Q: The target is small ribosomal subunit protein bS18 from Syntrophus aciditrophicus: MAYERRSRPSGPRKKFFHRRKYCKFCSDSTIKIDYKRPDILHDYITERGKIMPRRITGSCSKHQRELTQAIKRARSIALLPFVVTEGR

The starting minibinder is: SNYAFLFLLQFYALAKMEGDEETARYAMRALKKKLKNAKKFHEYYLRQVQKAVKEGDYEKLRKILRDFAQQ

A: All structures and outcomes here are computed, and none has been tested by experiment.

Q: Hypothetically, would F11M make this binder worse at binding the target or better?

A: Worse, by prediction. Binder Phe11 rests against target Tyr35, Lys36, Pro38 and Ala74, and the methionine variant has no reliable pose. The ring may help seat this starting design, which remains the reference, meaning the best so far.

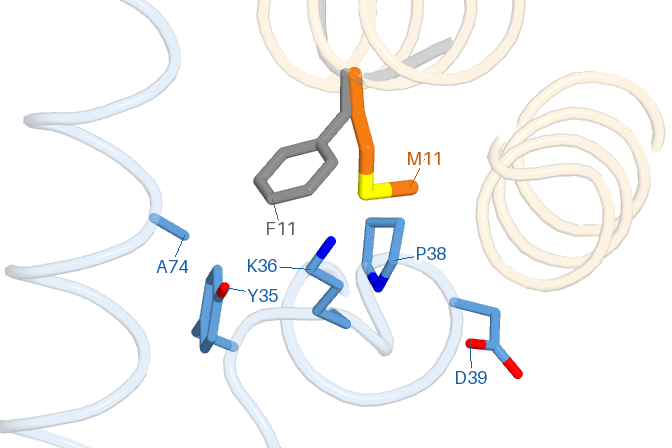
F11M overlaid on the earlier pose, with the old side chain gray, the new one orange, and target residues including Tyr35, Pro38 and Ala74 blue. Here and below, any dashes link polar atoms that lie close in one sampled model; the text counts only contacts that most of the models share.

Q: Is the L14A+E18Q+Y26L+L61I variant worse at binding than the reference?

A: No, it's predicted to be better, and all four replacements carry forward. Binder position 14 trades target Ile77 for Phe82, Leu26 keeps target Asp39 but loses Arg37, and Ile61 stays on target Phe82. Position 18 has no steady contact either way, while binder Lys34 gains target His42. No single replacement can be credited.

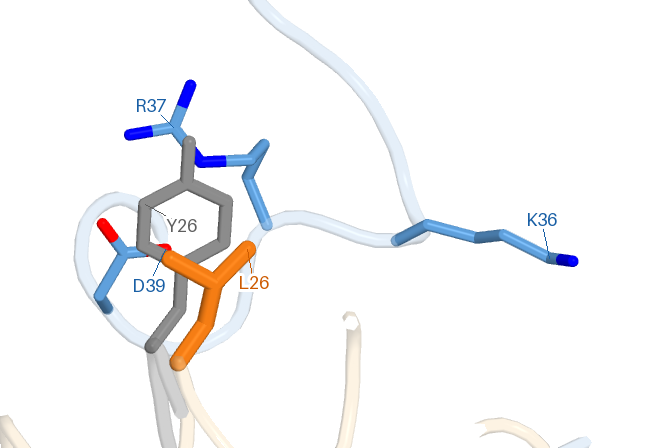
Y26L beside target Lys36, Arg37 and Asp39.

Q: Could K34E weaken the interaction with the target?

A: Unlikely; it is expected to stay similar, so the reference keeps Lys34. Both side chains touch target His42. Glutamate adds a hydrogen bond there but sits near the target's negative Asp43, so gain and repulsion may cancel. Binder Thr23 also loses target Pro38.

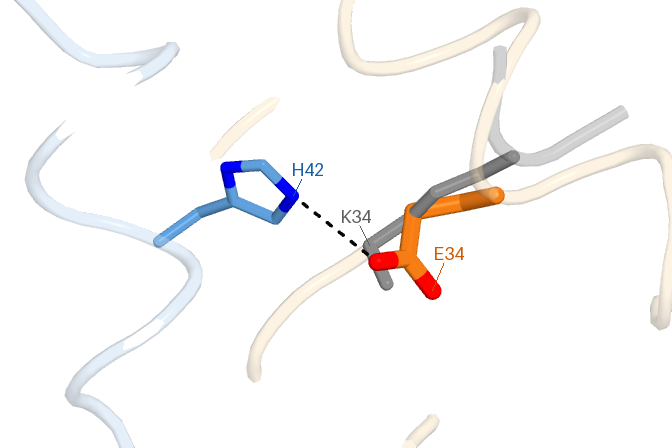
K34E beside target His42.

Q: Would A4G+L8K make binding worse or better?

A: Far worse in the prediction, with no dependable pose. In the reference, binder Ala4 grazes target His42, and Leu8 lies against target Pro38 and His42. Glycine may loosen the first helix, and lysine may bury a charge.

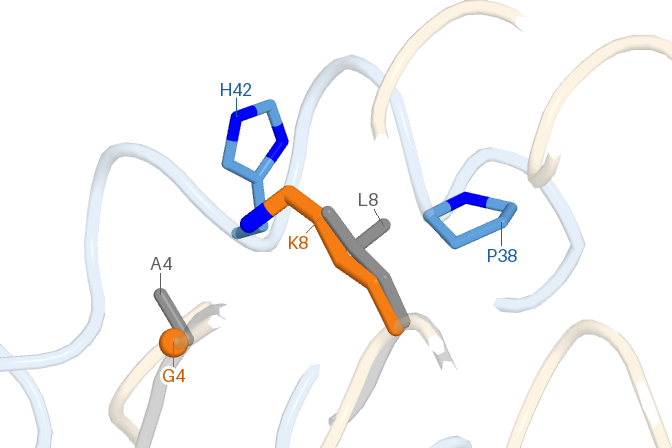
A4G+L8K overlaid on the earlier pose, near target Pro38 and His42.

Q: Is the A30L design worse than the reference?

A: Yes, its predicted binding is worse. Ala30, on the binder's second helix, touches target Asp39. Leucine may be too bulky there, though its pose is too uncertain to tell.

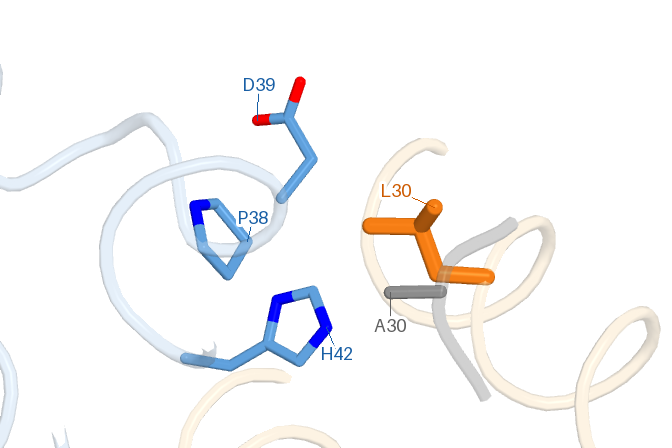
A30L near target Pro38, Asp39 and His42.

Q: Could Q10L+F11A weaken the interaction?

A: Unlikely; it is predicted to strengthen it greatly, and this becomes the reference. Binder position 10 keeps target Leu79 but loses Ala78, while position 11 keeps target Pro38 but loses Ala74 and Ala78. Binder Ala14 gains target Ala78. Farther off, binder Arg62 loses its hydrogen bond to the target's Pro81 backbone, and binder Leu65 leaves target Phe82. These changes, mostly losses, don't explain the improvement.

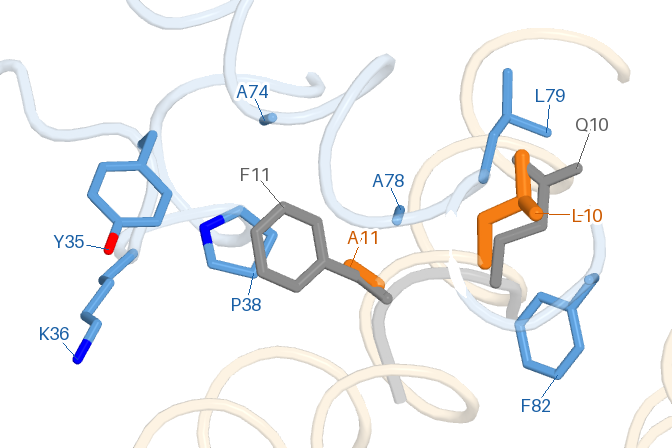
Q10L+F11A near target Pro38, Ala74, Ala78 and Leu79.

Q: Hypothetically, would L26N hurt binding or help it?

A: Hurt it badly, the prediction says. Binder Leu26 contacts target Arg37 and Asp39, whereas asparagine reaches only Asp39. Binder Arg29 gains a salt bridge to that aspartate but approaches the target's positive Arg37. Lost nonpolar packing and repulsion may outweigh the bridge.

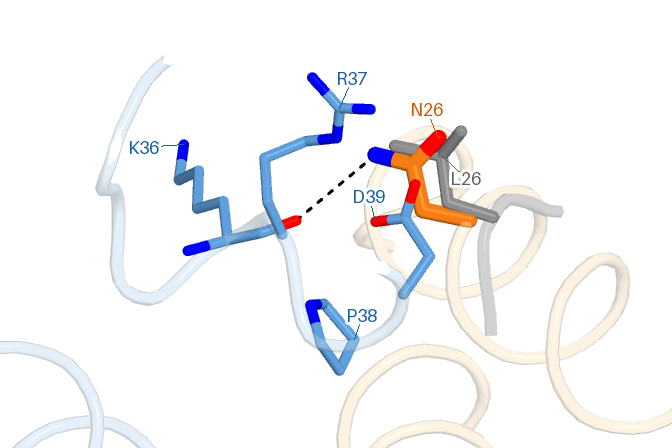
L26N near target Arg37, Pro38 and Asp39.

Q: Is F7N+L8M worse at binding than the reference?

A: Yes, far worse as modelled, with no clear placement. Binder Phe7 nestles among target Pro38, Leu41, His42, Ile45, Ala74 and Arg75, with binder Leu8 alongside. A small, polar asparagine probably cannot fill that largely hydrophobic pocket, though L8M may contribute.

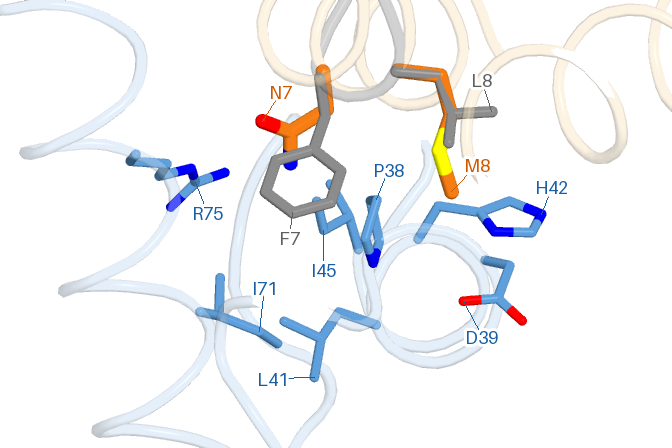
F7N+L8M overlaid on the earlier pose, near target Pro38, Leu41, His42 and Ile45.

Q: Could A11M weaken the interaction?

A: Unlikely; predicted binding is far stronger, and Met11 joins the reference. Alanine touches only target Pro38, while methionine also reaches Ala74. Binder Tyr3 gains a backbone-to-backbone hydrogen bond with target Glu47, and binder Ala4 and Leu10 gain target Ile45 and Phe82, respectively. Methionine fares worse than phenylalanine in the starting design, so its value seems to depend on its neighbours and on what it replaces.

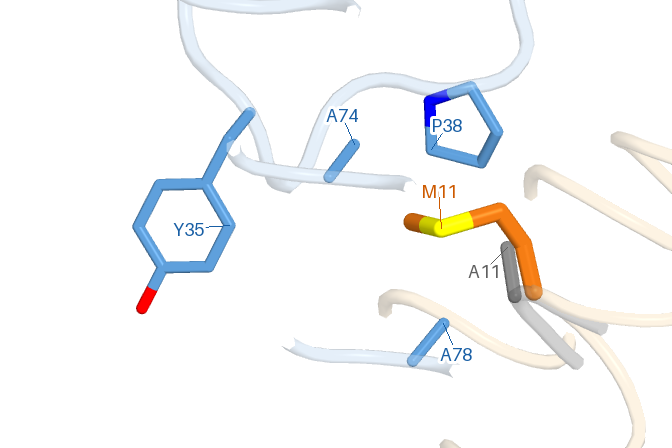
A11M near target Pro38, Ala74 and Ala78.

Q: Would L10W make this binder worse or better?

A: Far worse, by prediction. Like leucine, tryptophan contacts target Ala78, Leu79 and Phe82, but binder Arg62 loses target Val84. The large ring may disturb the fit, though the contacts hardly explain so big a drop.

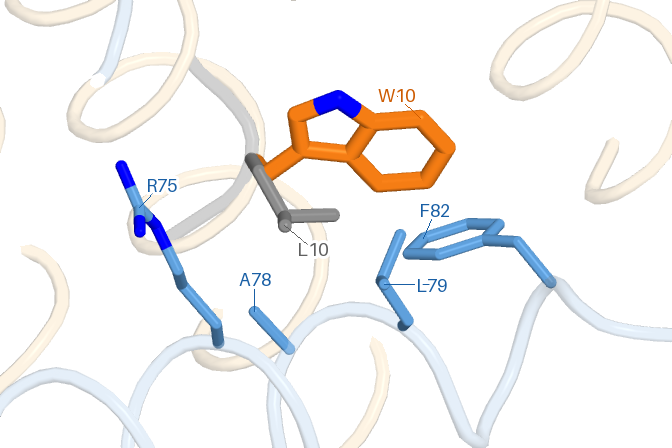
L10W near target Ala78, Leu79 and Phe82.

Q: Is the N2E design worse than the reference?

A: Yes, it is expected to bind far worse. Binder Asn2, just before the first helix, touches target Glu47, while glutamate finds no lasting partner. Binder Tyr3 loses its backbone bond, and binder Ala4 leaves target Ile45. Repulsion between the glutamates plausibly pushes this end away.

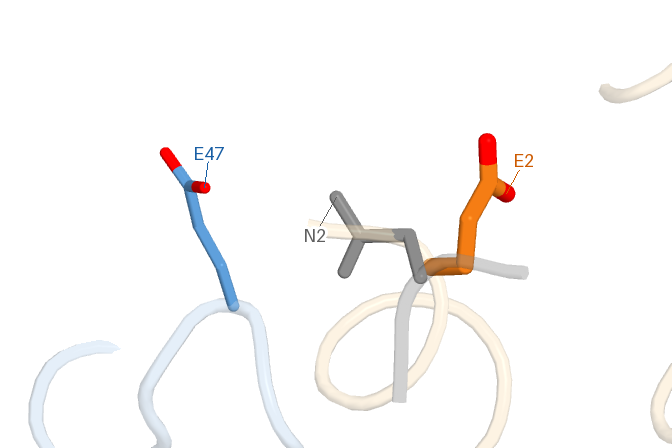
N2E beside target Glu47.

Q: Could A13S+R62E weaken the interaction?

A: Yes, it is predicted to. Binder Ala13 sits against target Phe82, which serine only brushes, and binder Met17 loses that ring too. Position 62, on the fourth helix, keeps target Phe82 and Val84. Poorer nonpolar cover of the ring may be responsible, but neither replacement is isolated.

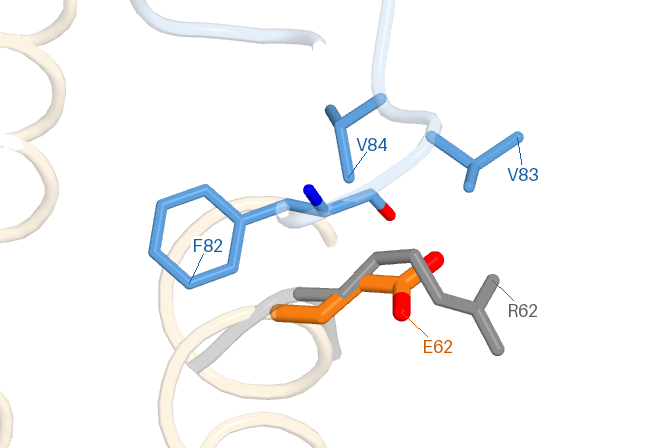
R62E near target Phe82, Val83 and Val84.

Q: Would A4I+L26M make binding worse or better?

A: Far worse, as computed. Beyond target Ile45, binder Ile4 adds target His42, Thr46 and Glu47, with a backbone hydrogen bond to the last. Binder Met26 adds target Arg37 to Pro38 and Asp39. Binder Tyr3, however, trades its backbone bond and target Arg48 for target Ile45 and Arg75, and binder Met17 loses target Phe82. The new contacts may displace more useful ones.

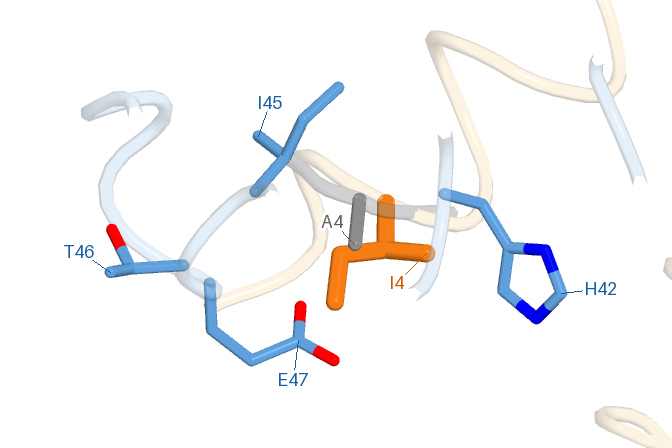
A4I near target His42, Ile45, Thr46 and Glu47.

Q: Is A4S worse at binding than the reference?

A: Yes, worse in the prediction. Serine gives up alanine's packing against target Ile45 for a hydrogen bond to the target's His42 backbone. The small nonpolar contact seems to be worth more.

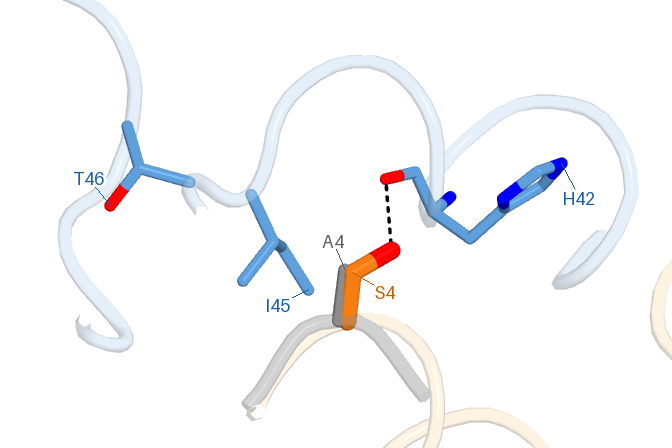
A4S near target His42, Ile45 and Thr46.

Q: Could Y3I+T23L+A27G+R62K weaken the interaction?

A: Yes, a large loss is predicted. Binder Ile3 keeps the backbone bond to target Glu47 but no longer packs against it. On the second helix, Leu23 adds target Lys36, while Gly27 all but loses target Pro38. Binder Lys62 keeps target Phe82 but drops Val84. Thinner packing or a more flexible helix could be the cause.

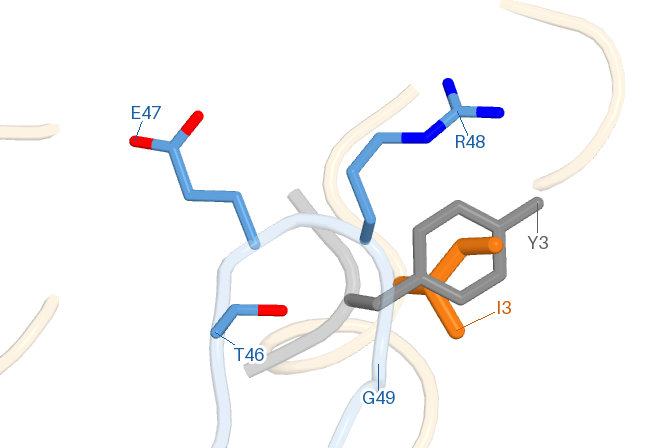
Y3I near target Glu47, Arg48 and Gly49.

Q: Hypothetically, would M11W make this binder worse or better?

A: Far worse, as modelled. Tryptophan adds target Leu41 and Ala78 to methionine's contacts, but binder Phe7 loses target Pro38, Leu41 and His42. The bigger ring appears to crowd Phe7 out, and a new salt bridge from binder Lys33 to target Asp43 seemingly cannot compensate.

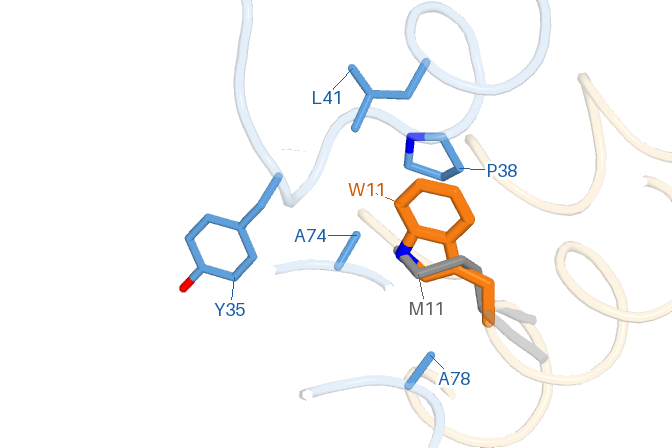
M11W near target Pro38, Leu41, Ala74 and Ala78.

Q: Is L8M alone worse than the reference?

A: Yes, its predicted binding is worse. Methionine keeps leucine's contacts with target Pro38 and His42, yet binder Phe7 loses target Pro38 and Leu41, and binder Tyr3 loses target Gly49. Leucine's branched shape may help position its neighbours.

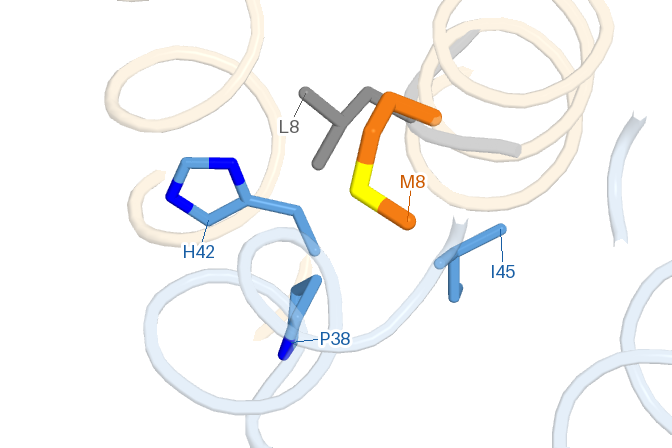
L8M near target Pro38, His42 and Ile45.

Q: Could L10M+D20Q weaken the interaction?

A: Yes, it is expected to. Binder Met10 keeps target Ala78 and Leu79 but loses Phe82. In the binder's loop, neutral Gln20 cannot keep Asp20's salt bridge with target Lys36, although binder Thr23 now touches that lysine. Either loss could matter.

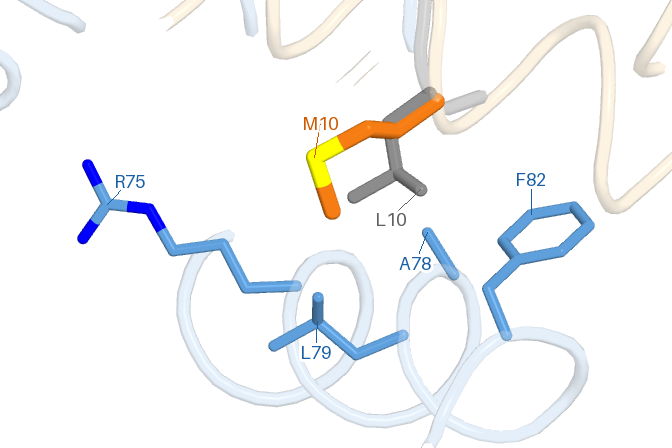
L10M near target Ala78, Leu79 and Phe82.

Q: Which design is best overall?

A: The one carrying Q10L+F11M+L14A+E18Q+Y26L+L61I, which has a confidently modelled interface and is predicted to bind far better than the start: SNYAFLFLLLMYAAAKMQGDEETARLAMRALKKKLKNAKKFHEYYLRQVQKAVKEGDYEKIRKILRDFAQQ

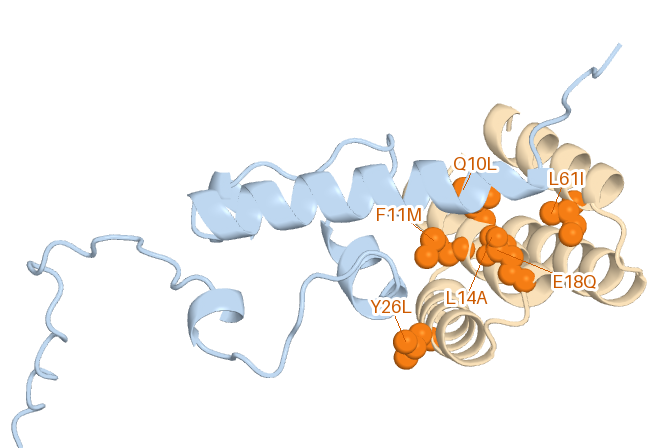
The final complex, with the target pale blue, the binder pale orange, and side chains that differ from the start as orange spheres.

Q: What does this target want from a binder?

A: The predictions favor a closely fitted hydrophobic face on the binder's first helix. Phe7 fills the pocket around target Leu41 and Ile45, flanked by Leu8 and a flexible Met11. Binder Leu10, Ala13, Ala14 and Met17 cover the target's Ala78, Leu79 and Phe82 patch, with binder Tyr58, Ile61 and Arg62 also around that phenylalanine.

At the edges, they favor a neutral Asn2 and a small Ala4 in the binder, with the Tyr3 backbone bonded to target Glu47. They also favor a nonpolar Leu26 against target Pro38 and Asp39, a small Ala30, and possibly an acidic Asp20 facing target Lys36.

They disfavor tryptophan at binder positions 10 and 11, leucine at 30, glutamate at 2, and small polar side chains at 4, 26 and probably 7. Extra contacts appear to be worth little when they dislodge binder Phe7 or the Tyr3 backbone bond.